# Editing an antibody against histidinol-phosphate transaminase

The starting design is an antibody Fv modelled against histidinol-phosphate transaminase from Actinomycetota, possibly a single domain of the enzyme.

Target sequence: MEARVARIAEERGRVAAALRDLPVDSWPSDANFILFRPRDRAADEVWGALLTHSVLIRNCADWDGLRGCLRVTIGTAEENDRFLHALKESL

Starting design: VH: QVQLVQSGAEVKKPGASVKVSCKAFGYNFTNYFSHWVRQAPGQGLEWVGWIMPKVIIARYAQKFQGRVTMTRDTSISTAYMELSRLRSDDTAVYYCARRGLRRPSHQLSWGQGTMVTVSS VL: DIQMTQSPSSVSASVGDRVTIACQASQYINTVLNWYQQRPGKAPQLLIYAASKLQSGVPSRFSGSGSGTDFTLTINSLQPEDFATYYCQQTFNTPTTFGGGTKLEIK

Here is the predicted structure of the unmutated complex.
């Protein structure tokens, strides 16, 4: 249990750092997810493009205070790498 | 050579439904959004919605929510837009258009348009 | 929804003129704005994407500028084929929305 929690926190930090190098806004998180907002493309389009890479994340664009936001759950290192690769191609 | 070919003109009465088709040529249909845009005679452009052909997920403008359904048949590379409970102010040319899901995401090609006339 | 306000609604100009068309968004859209040309009886054609990037095959006399809420399409040295209606479109948020159009007429 403790090793799994530590891996999630490490992966969350790695994904957050990678997002800072992409054209998105993102926010700090202590949870097992990260919120981000694409700067150069509609969130609905980014979300749809990610699906063509078999990457499904949560579309939060309709939520109060989360206009244009998407939410990615932190997974395994492999899952997170697939997300980051797909996101780079979708932006 | 990318081409989008739409179904022919329709004349409908108020309260009826219309289904417009848009067949794609010269590109991988599932790699692009299919967008629908309409233009009333002498007026500007109005976005209706989009569908992702790879999976059945669509988004509609609020004004059309509940009256529009977008579907597709990937085996024949064809997108569909159905608009129900037609009113006279639905009279317009309906265009389909493609927009990239992946890079390059900036191409946009349009069909020739389908005139839908709603009159009593 | 994001409203797009285009001005002027029409402009008369001569071949060789320089024409500027403005588009204003009701809220911040970064540079996520397209410009289209529509000739009578034809579908719109993309000219400019991302506010300033020229679509392949579009002549260099077309240019776009702006970010945030204020955008401009400029046509330098107007040609006979440029007499058409021009639309801006934001694709920053859903629903995507268009300006009201600018009809460019020959003097």
């Amino acid at each position: 249990m403790e090793a799994r929690v530590a891996r999630i926190a490490e992966e969350r930090g790695r994904v957050a750092a990678a997002l800072r190098d992409l054209p998105v806004d993102s926010w700090p998180s202590d949870a097992n997810f990260i919120l981000f907002r694409p700067r150069d493309r509609a969130a609905d389009e980014v979300w749809g493009a990610l699906l063509t890479h078999s990457v499904l994340i949560r579309n939060c664009a309709d939520w109060d205070g989360l206009r244009g936001c998407l939410r990615v759950t932190i997974g395994t290192a492999e899952e997170n790498d697939r997300f980051l690769h797909a996101l780079k191609e979708s932006l | 050579q990318v081409q989008l070919v739409q179904s022919g003109a329709e004349v409908k009465k108020p309260g009826a439904s219309v289904k417009v088709s848009c067949k794609a040529f010269g590109y991988n249909f599932t790699n692009y959004f299919s967008h629908w845009v309409r233009q009333a005679p002498g007026q500007g452009l109005e976005w209706v919605g989009w569908i992702m052909p790879k999976v059945i997920i669509a988004r509609y403008a609020q004004k059309f929510q509940g009256r529009v359904t977008m579907t597709r048949d990937t085996s024949i590379s064809t997108a569909y837009m159905e608009l129900s409970r037609l009113r006279s102010d639905d009279t317009a040319v309906y265009y389909c258009a493609r927009r990239g899901l992946r890079r390059p995401s900036h191409q946009l090609s349009w069909g020739q348009g389908t005139m839908v006339t709603v009159s009593s | 929804d994001i409203q797009m306000t285009q001005s002027p609604s029409s402009v008369s100009a001569s071949v060789g003129d320089r024409v500027t068309i403005a588009c204003q968004a009701s809220q911040y859209i970064n540079t996520v704005l397209n410009w289209y040309q529509q000739r009578p009886g034809k579908a719109p054609q993309l000219l400019i994407y991302a506010a300033s990037k020229l679509q392949s095959g579009v002549p260099s006399r077309f240019s776009g500028s702006g970010s945030g809420t204020d955008f401009t399409l400029t046509i330098n040295s107007l040609q006979p084929e440029d007499f058409a209606t021009y639309y801006c479109q934001q694709t920053f948020n859903t629903p995507t929305t268009f300006g009201g159009g600018t009809k460019l007429e020959i003097k």

Every structure and binding outcome here is computed, not measured. The prefixes H: and L: mark the antibody's heavy and light chains, target residues have no prefix, and numbering is sequential along each chain.

The heavy chain lies along a target helix: H:W50 rests against D44, H:M52 covers G48 and L51, and H:R99 forms a salt bridge with E45. The light chain meets the preceding loop, R39 to A42. Each mutant is made from, and compared with, the best design so far, called the template.

## 1. H:R102->L

H:R102, in CDR-H3, lies against T52 and H53 and hydrogen-bonds to both. The calculation is indifferent to leucine here. The new side chain leans on E89, and neighboring H:R103 gains a salt bridge to that glutamate, which may offset the lost bonds.

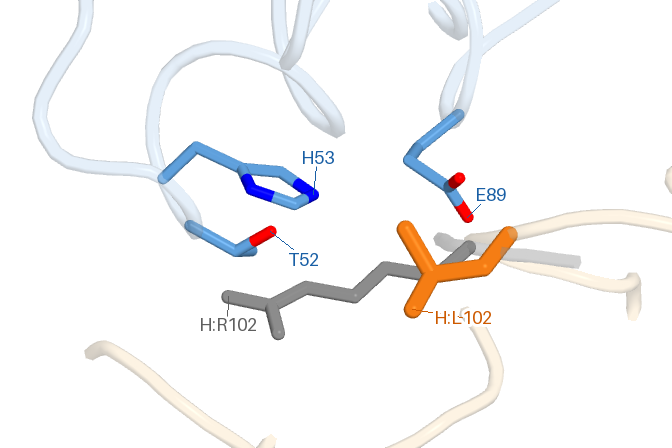
H:R102->L, with the old side chain gray, the new one orange, and target T52, H53 and E89 blue. These views use one predicted model apiece and draw its polar contacts as dashes; some don't hold up in repeat predictions, and the text doesn't count them.

## 2. H:M52->K/H:R102->N

H:M52, in CDR-H2, covers G48 and L51, while H:R102 holds T52 and H53. This pair is strongly disfavored, and neither new residue can be placed reliably. Burying a charge against a nonpolar patch is a plausible cost, but neither edit is tested alone.

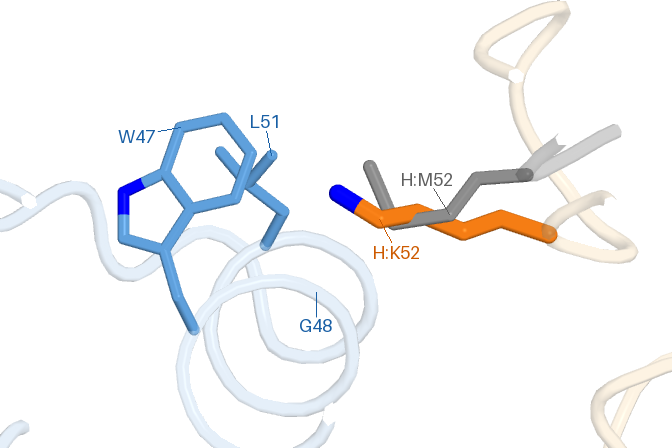
H:M52->K beside target W47, G48 and L51.

## 3. H:L101->V

In CDR-H3, H:L101 rests on T52. Valine is neither favored nor disfavored. It touches A49 and T52, and its backbone bonds to R41. Elsewhere, L:K53 gains a salt bridge with D40, while H:I57, L:N30 and L:V32 lose contacts with W47, R39 and D40, respectively. Gains and losses appear to cancel.

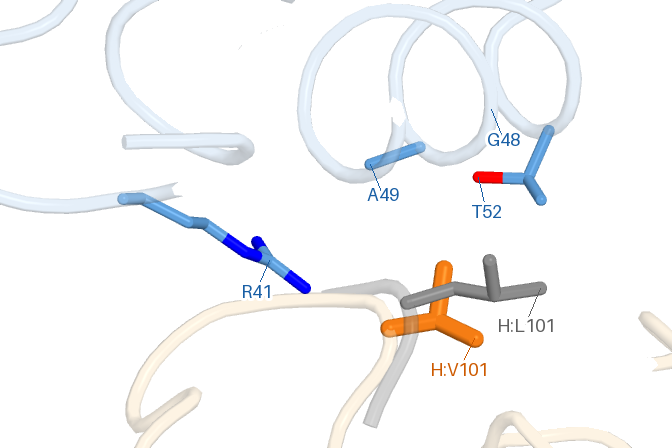
H:L101->V with target R41, G48, A49 and T52.

## 4. L:N30->S

L:N30, in CDR-L1, hydrogen-bonds to D40 and the backbone of R39. The mutant comes out about level with the template. The shorter serine only grazes R39, suggesting that the asparagine's bonds contribute little.

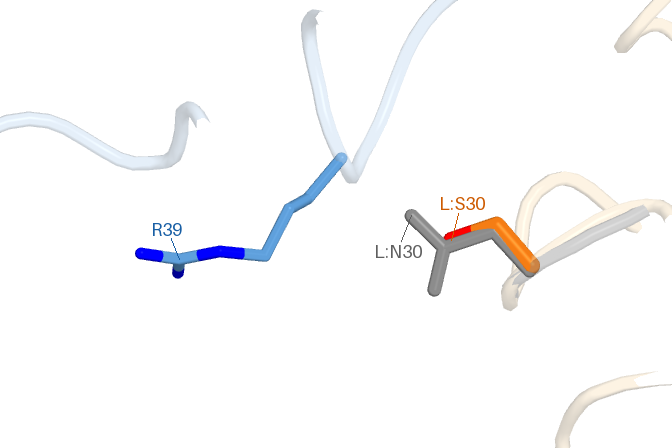
L:N30->S near target R39, with the old binder laid onto the new pose.

## 5. H:R59->Q

H:R59, in CDR-H2, lies against W47. The calculation disfavors glutamine and gives it no dependable position. Arginine's flat, charged tip generally pairs well with an aromatic ring, an interaction that a shorter, neutral amide may fail to replace.

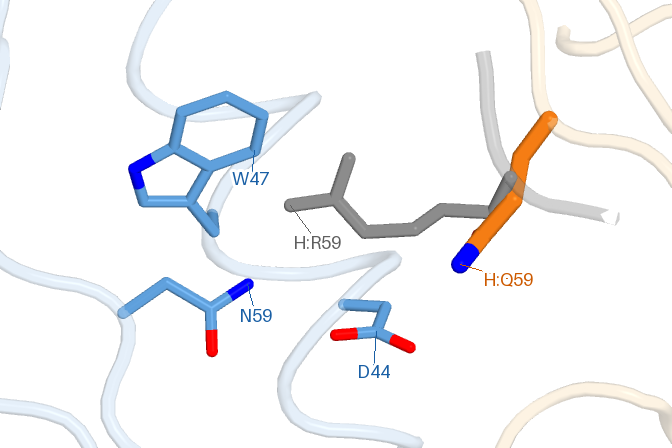
H:R59->Q with target D44, W47 and N59.

## 6. H:R102->S

This edit removes the arginine that bonds to T52 and H53. The calculation shows no real preference. Serine merely brushes H53 and E89, H:I57 loses its contact with W47, and H:R99 sits near the similarly charged R41. As with leucine, the arginine's contacts seem dispensable.

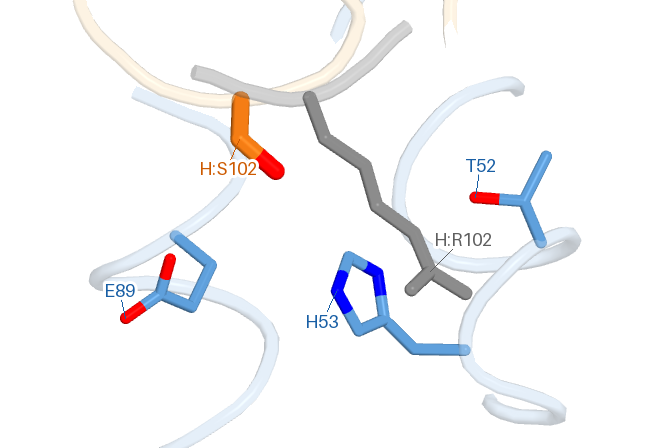
H:R102->S with target T52, H53 and E89.

## 7. L:V32->K

L:V32, in CDR-L1, sits against D40. Lysine is heavily disfavored, and its placement is uncertain. Although D40 offers an opposite charge, it is flanked by R39 and R41, so a long, positive side chain may be both crowded and repelled.

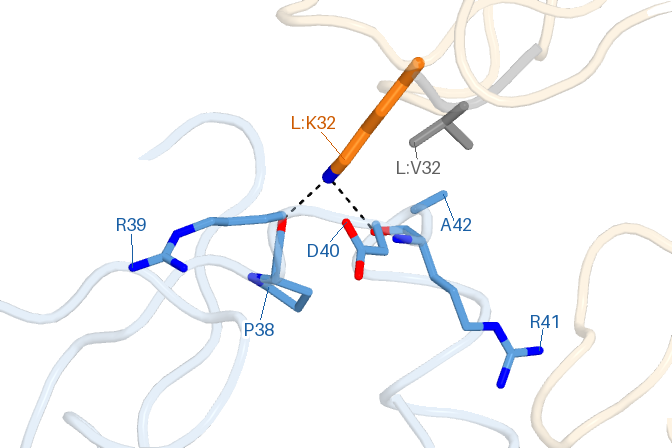
L:V32->K beside the target stretch from P38 to A42.

## 8. H:R103->K

H:R103 hydrogen-bonds to the backbone of K88 and shares a backbone-to-backbone bond with E89. Lysine makes little difference to the calculation, so the starting design remains the template. The new residue keeps the charge but scarcely reaches E89, implying that those bonds are not essential.

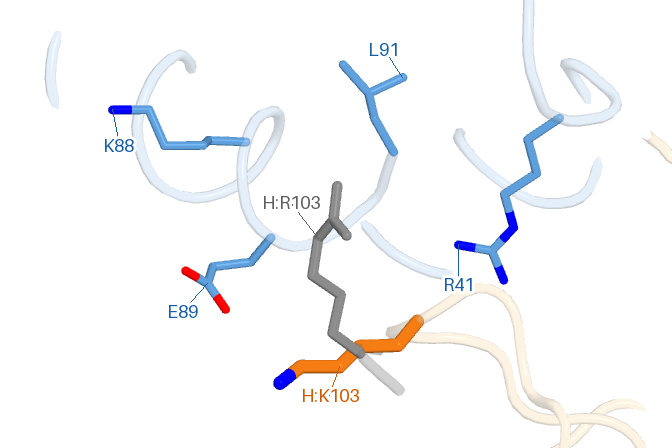
H:R103->K with target R41, K88, E89 and L91.

## 9. H:H106->R/L:F92->L

H:H106, in CDR-H3, has no stable target contact, and L:F92, in CDR-L3, skims R39, R41, A42 and A43. The calculation favors this mutant, and both edits enter the template. The arginine also lacks a steady partner, while leucine skims the same residues plus P38. These contacts do not explain the gain, and neither edit can be credited alone.

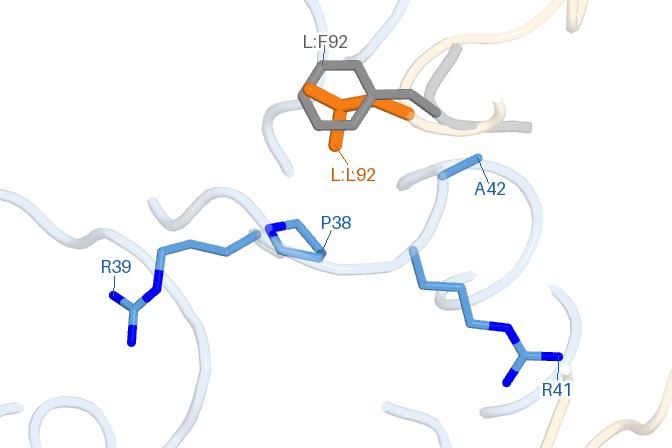
L:F92->L with target P38, R39, R41 and A42.

## 10. H:L101->D

In the current template, H:L101 touches T52 and bonds through its backbone to R41. Aspartate is disfavored by a wide margin, with no trustworthy pose. Since valine was tolerated, the likely problem is charge: aspartate is costly to strip of water, and the target's acidic E45 lies on the same helix face.

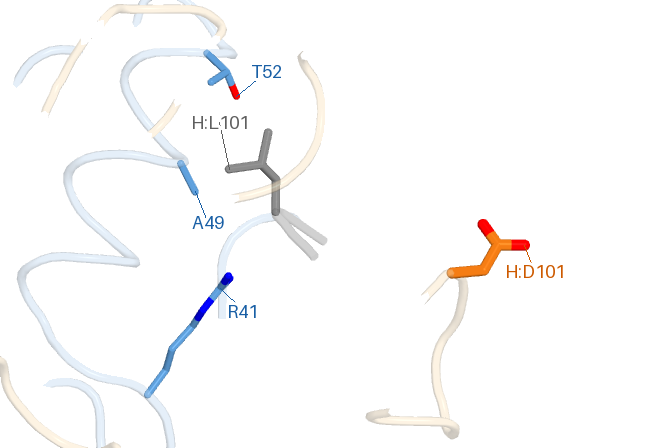
H:L101->D laid onto the earlier design's pose, with target R41, A49 and T52.

## 11. L:L92->M/L:T94->S

L:L92 lightly contacts P38, R39 and R41 to A43, while L:T94 hydrogen-bonds to D44. Together, the edits are disfavored. Methionine reaches R37, serine keeps the D44 bond, L:V32 gains contact with R39, and H:R103 makes a backbone bond with E89. Nothing in these contacts accounts for the decline or shows which edit causes it.

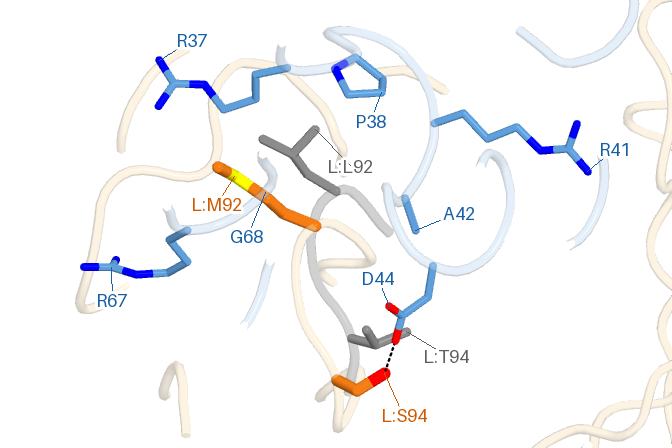
L:L92->M/L:T94->S with target residues including R37, P38, D44 and R67.

## 12. L:L92->N

Here L:L92, with its light contacts around P38 to A43, is edited alone. Asparagine is disfavored by the calculation. It grazes A43, R67 and G68, and H:I57 comes away from W47. A polar amide may fit poorly where it finds no hydrogen-bond partner.

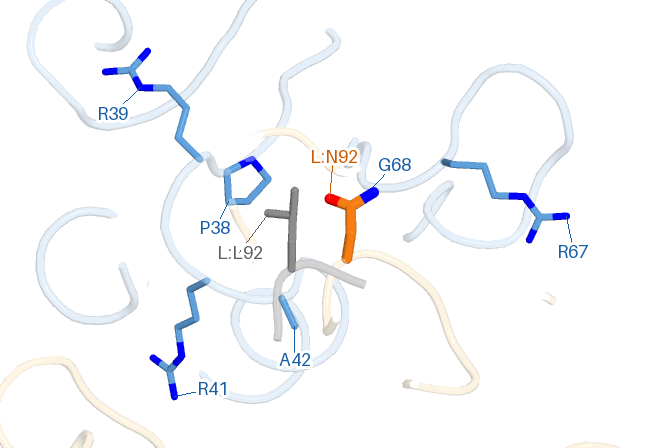
L:L92->N with target P38, R39, R41, A42, R67 and G68.

## 13. L:P95->Q

L:P95, in CDR-L3, makes no consistent contact with the target. Glutamine is favored and joins the template. Its backbone hydrogen-bonds to D62. Elsewhere, H:F33 gains contact with G48, H:L101 meets E45 and H:R102 bonds to H53, while H:R59 loses a salt bridge with D44. Proline has no backbone NH to donate, so the benefit may come more from removing it than from glutamine's side chain.

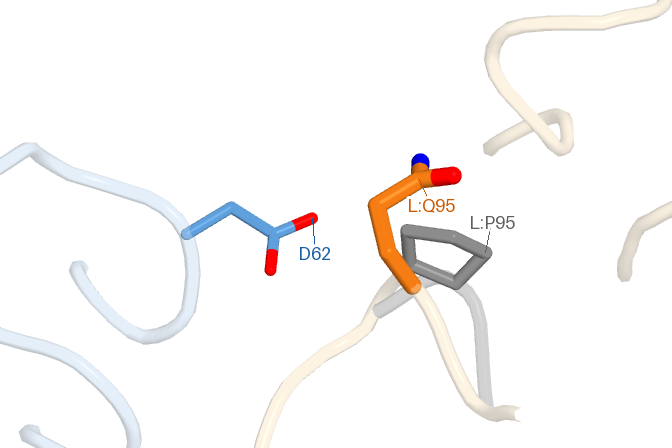
L:P95->Q near target D62, with the old binder laid onto the new pose.

## 14. H:G100->D

H:G100, in CDR-H3, only just reaches R41. The calculation favors aspartate, which is carried forward. Its contact with R41 stays marginal, while H:F33 loses W47 and G48, and H:W50 loses W47. A negative charge might ease the concentration of arginines from CDR-H3 and target R41, but the direct contacts leave the gain unexplained.

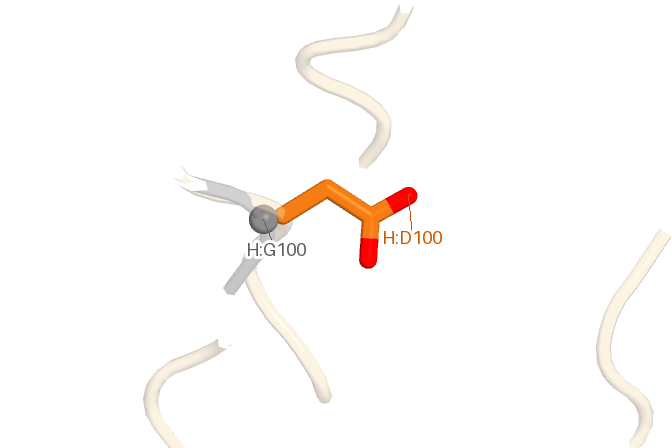
H:G100->D, with no target residue close enough to be drawn.

## 15. H:L101->F

H:L101 now nestles against E45, G48 and A49, its backbone bonded to R41. Phenylalanine is strongly disfavored. It keeps those partners, but the surroundings shift: H:F33 and H:R99 lose their packing against E45, and H:M52 leaves G48. In exchange, H:F33 meets W47 and G48, and H:R59 forms a salt bridge with D62. The ring is probably too bulky to fit without disturbing its neighbors.

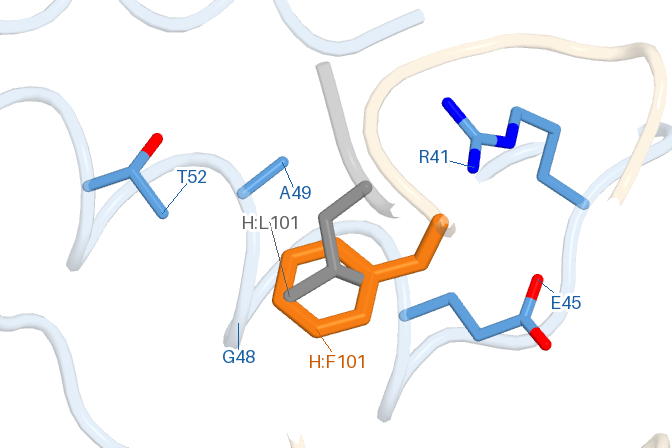
H:L101->F with target R41, E45, G48, A49 and T52.

## 16. L:T31->S

L:T31, in CDR-L1, bonds to the backbone of R39 through both its side chain and its own backbone. Serine fares about equally in the calculation, so the template keeps threonine. The backbone-to-backbone bond survives, suggesting that the side-chain bond is expendable.

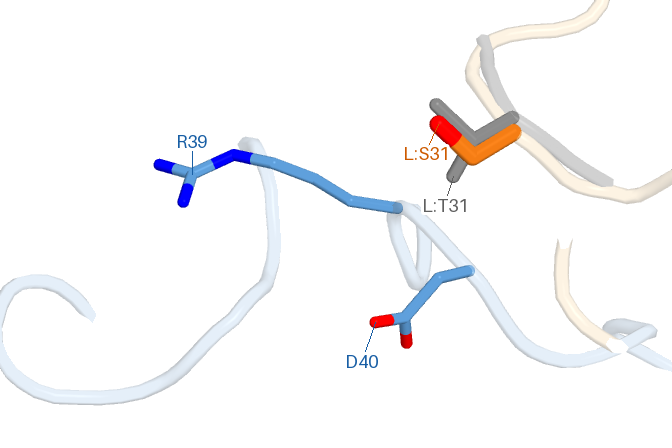
L:T31->S with target R39 and D40.

## The final design and what the target wants

The best design is mutant 14, which carries H:G100->D/H:H106->R/L:F92->L/L:P95->Q. It is strongly favored over the start, and its interface is predicted with confidence.

Final design: VH: QVQLVQSGAEVKKPGASVKVSCKAFGYNFTNYFSHWVRQAPGQGLEWVGWIMPKVIIARYAQKFQGRVTMTRDTSISTAYMELSRLRSDDTAVYYCARRDLRRPSRQLSWGQGTMVTVSS VL: DIQMTQSPSSVSASVGDRVTIACQASQYINTVLNWYQQRPGKAPQLLIYAASKLQSGVPSRFSGSGSGTDFTLTINSLQPEDFATYYCQQTLNTQTTFGGGTKLEIK

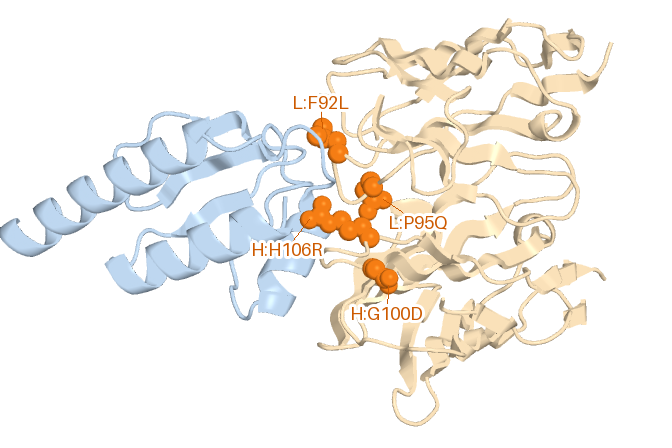
The final complex, with the target pale blue, the binder pale orange, and side chains that differ from the start as orange spheres.

Along the helix from D44 to T52, the predictions favor nonpolar cover together with partners for the acidic residues. H:F33 and H:W50 lie against D44, H:M52 and H:V55 cover L51, H:I57 meets W47, and H:R99 pairs with E45. Position H:101 suits a moderate aliphatic side chain, leucine or valine. Arginine is preferred to glutamine at H:59, despite having no steady contact in the final model.

At the target's loops, L:T31 bonds to the backbone of R39, compact L:V32 fits against D40 to A42, and L:K53 pairs with D40. L:N93, L:T94 and L:Q95 all bond to D62, and the predictions favor glutamine over proline at L:95. They also favor aspartate at H:100, and leucine at L:92 combined with arginine at H:106. In the final model, that leucine rests on R67 and G68, and the arginine bonds to the backbone of target L91.

Positions H:102, H:103, L:30 and L:31 tolerate the single edits tried, despite their modelled hydrogen bonds. The predictions argue against aspartate or phenylalanine at H:101, lysine at L:32, asparagine at L:92 and, less certainly, lysine at H:52.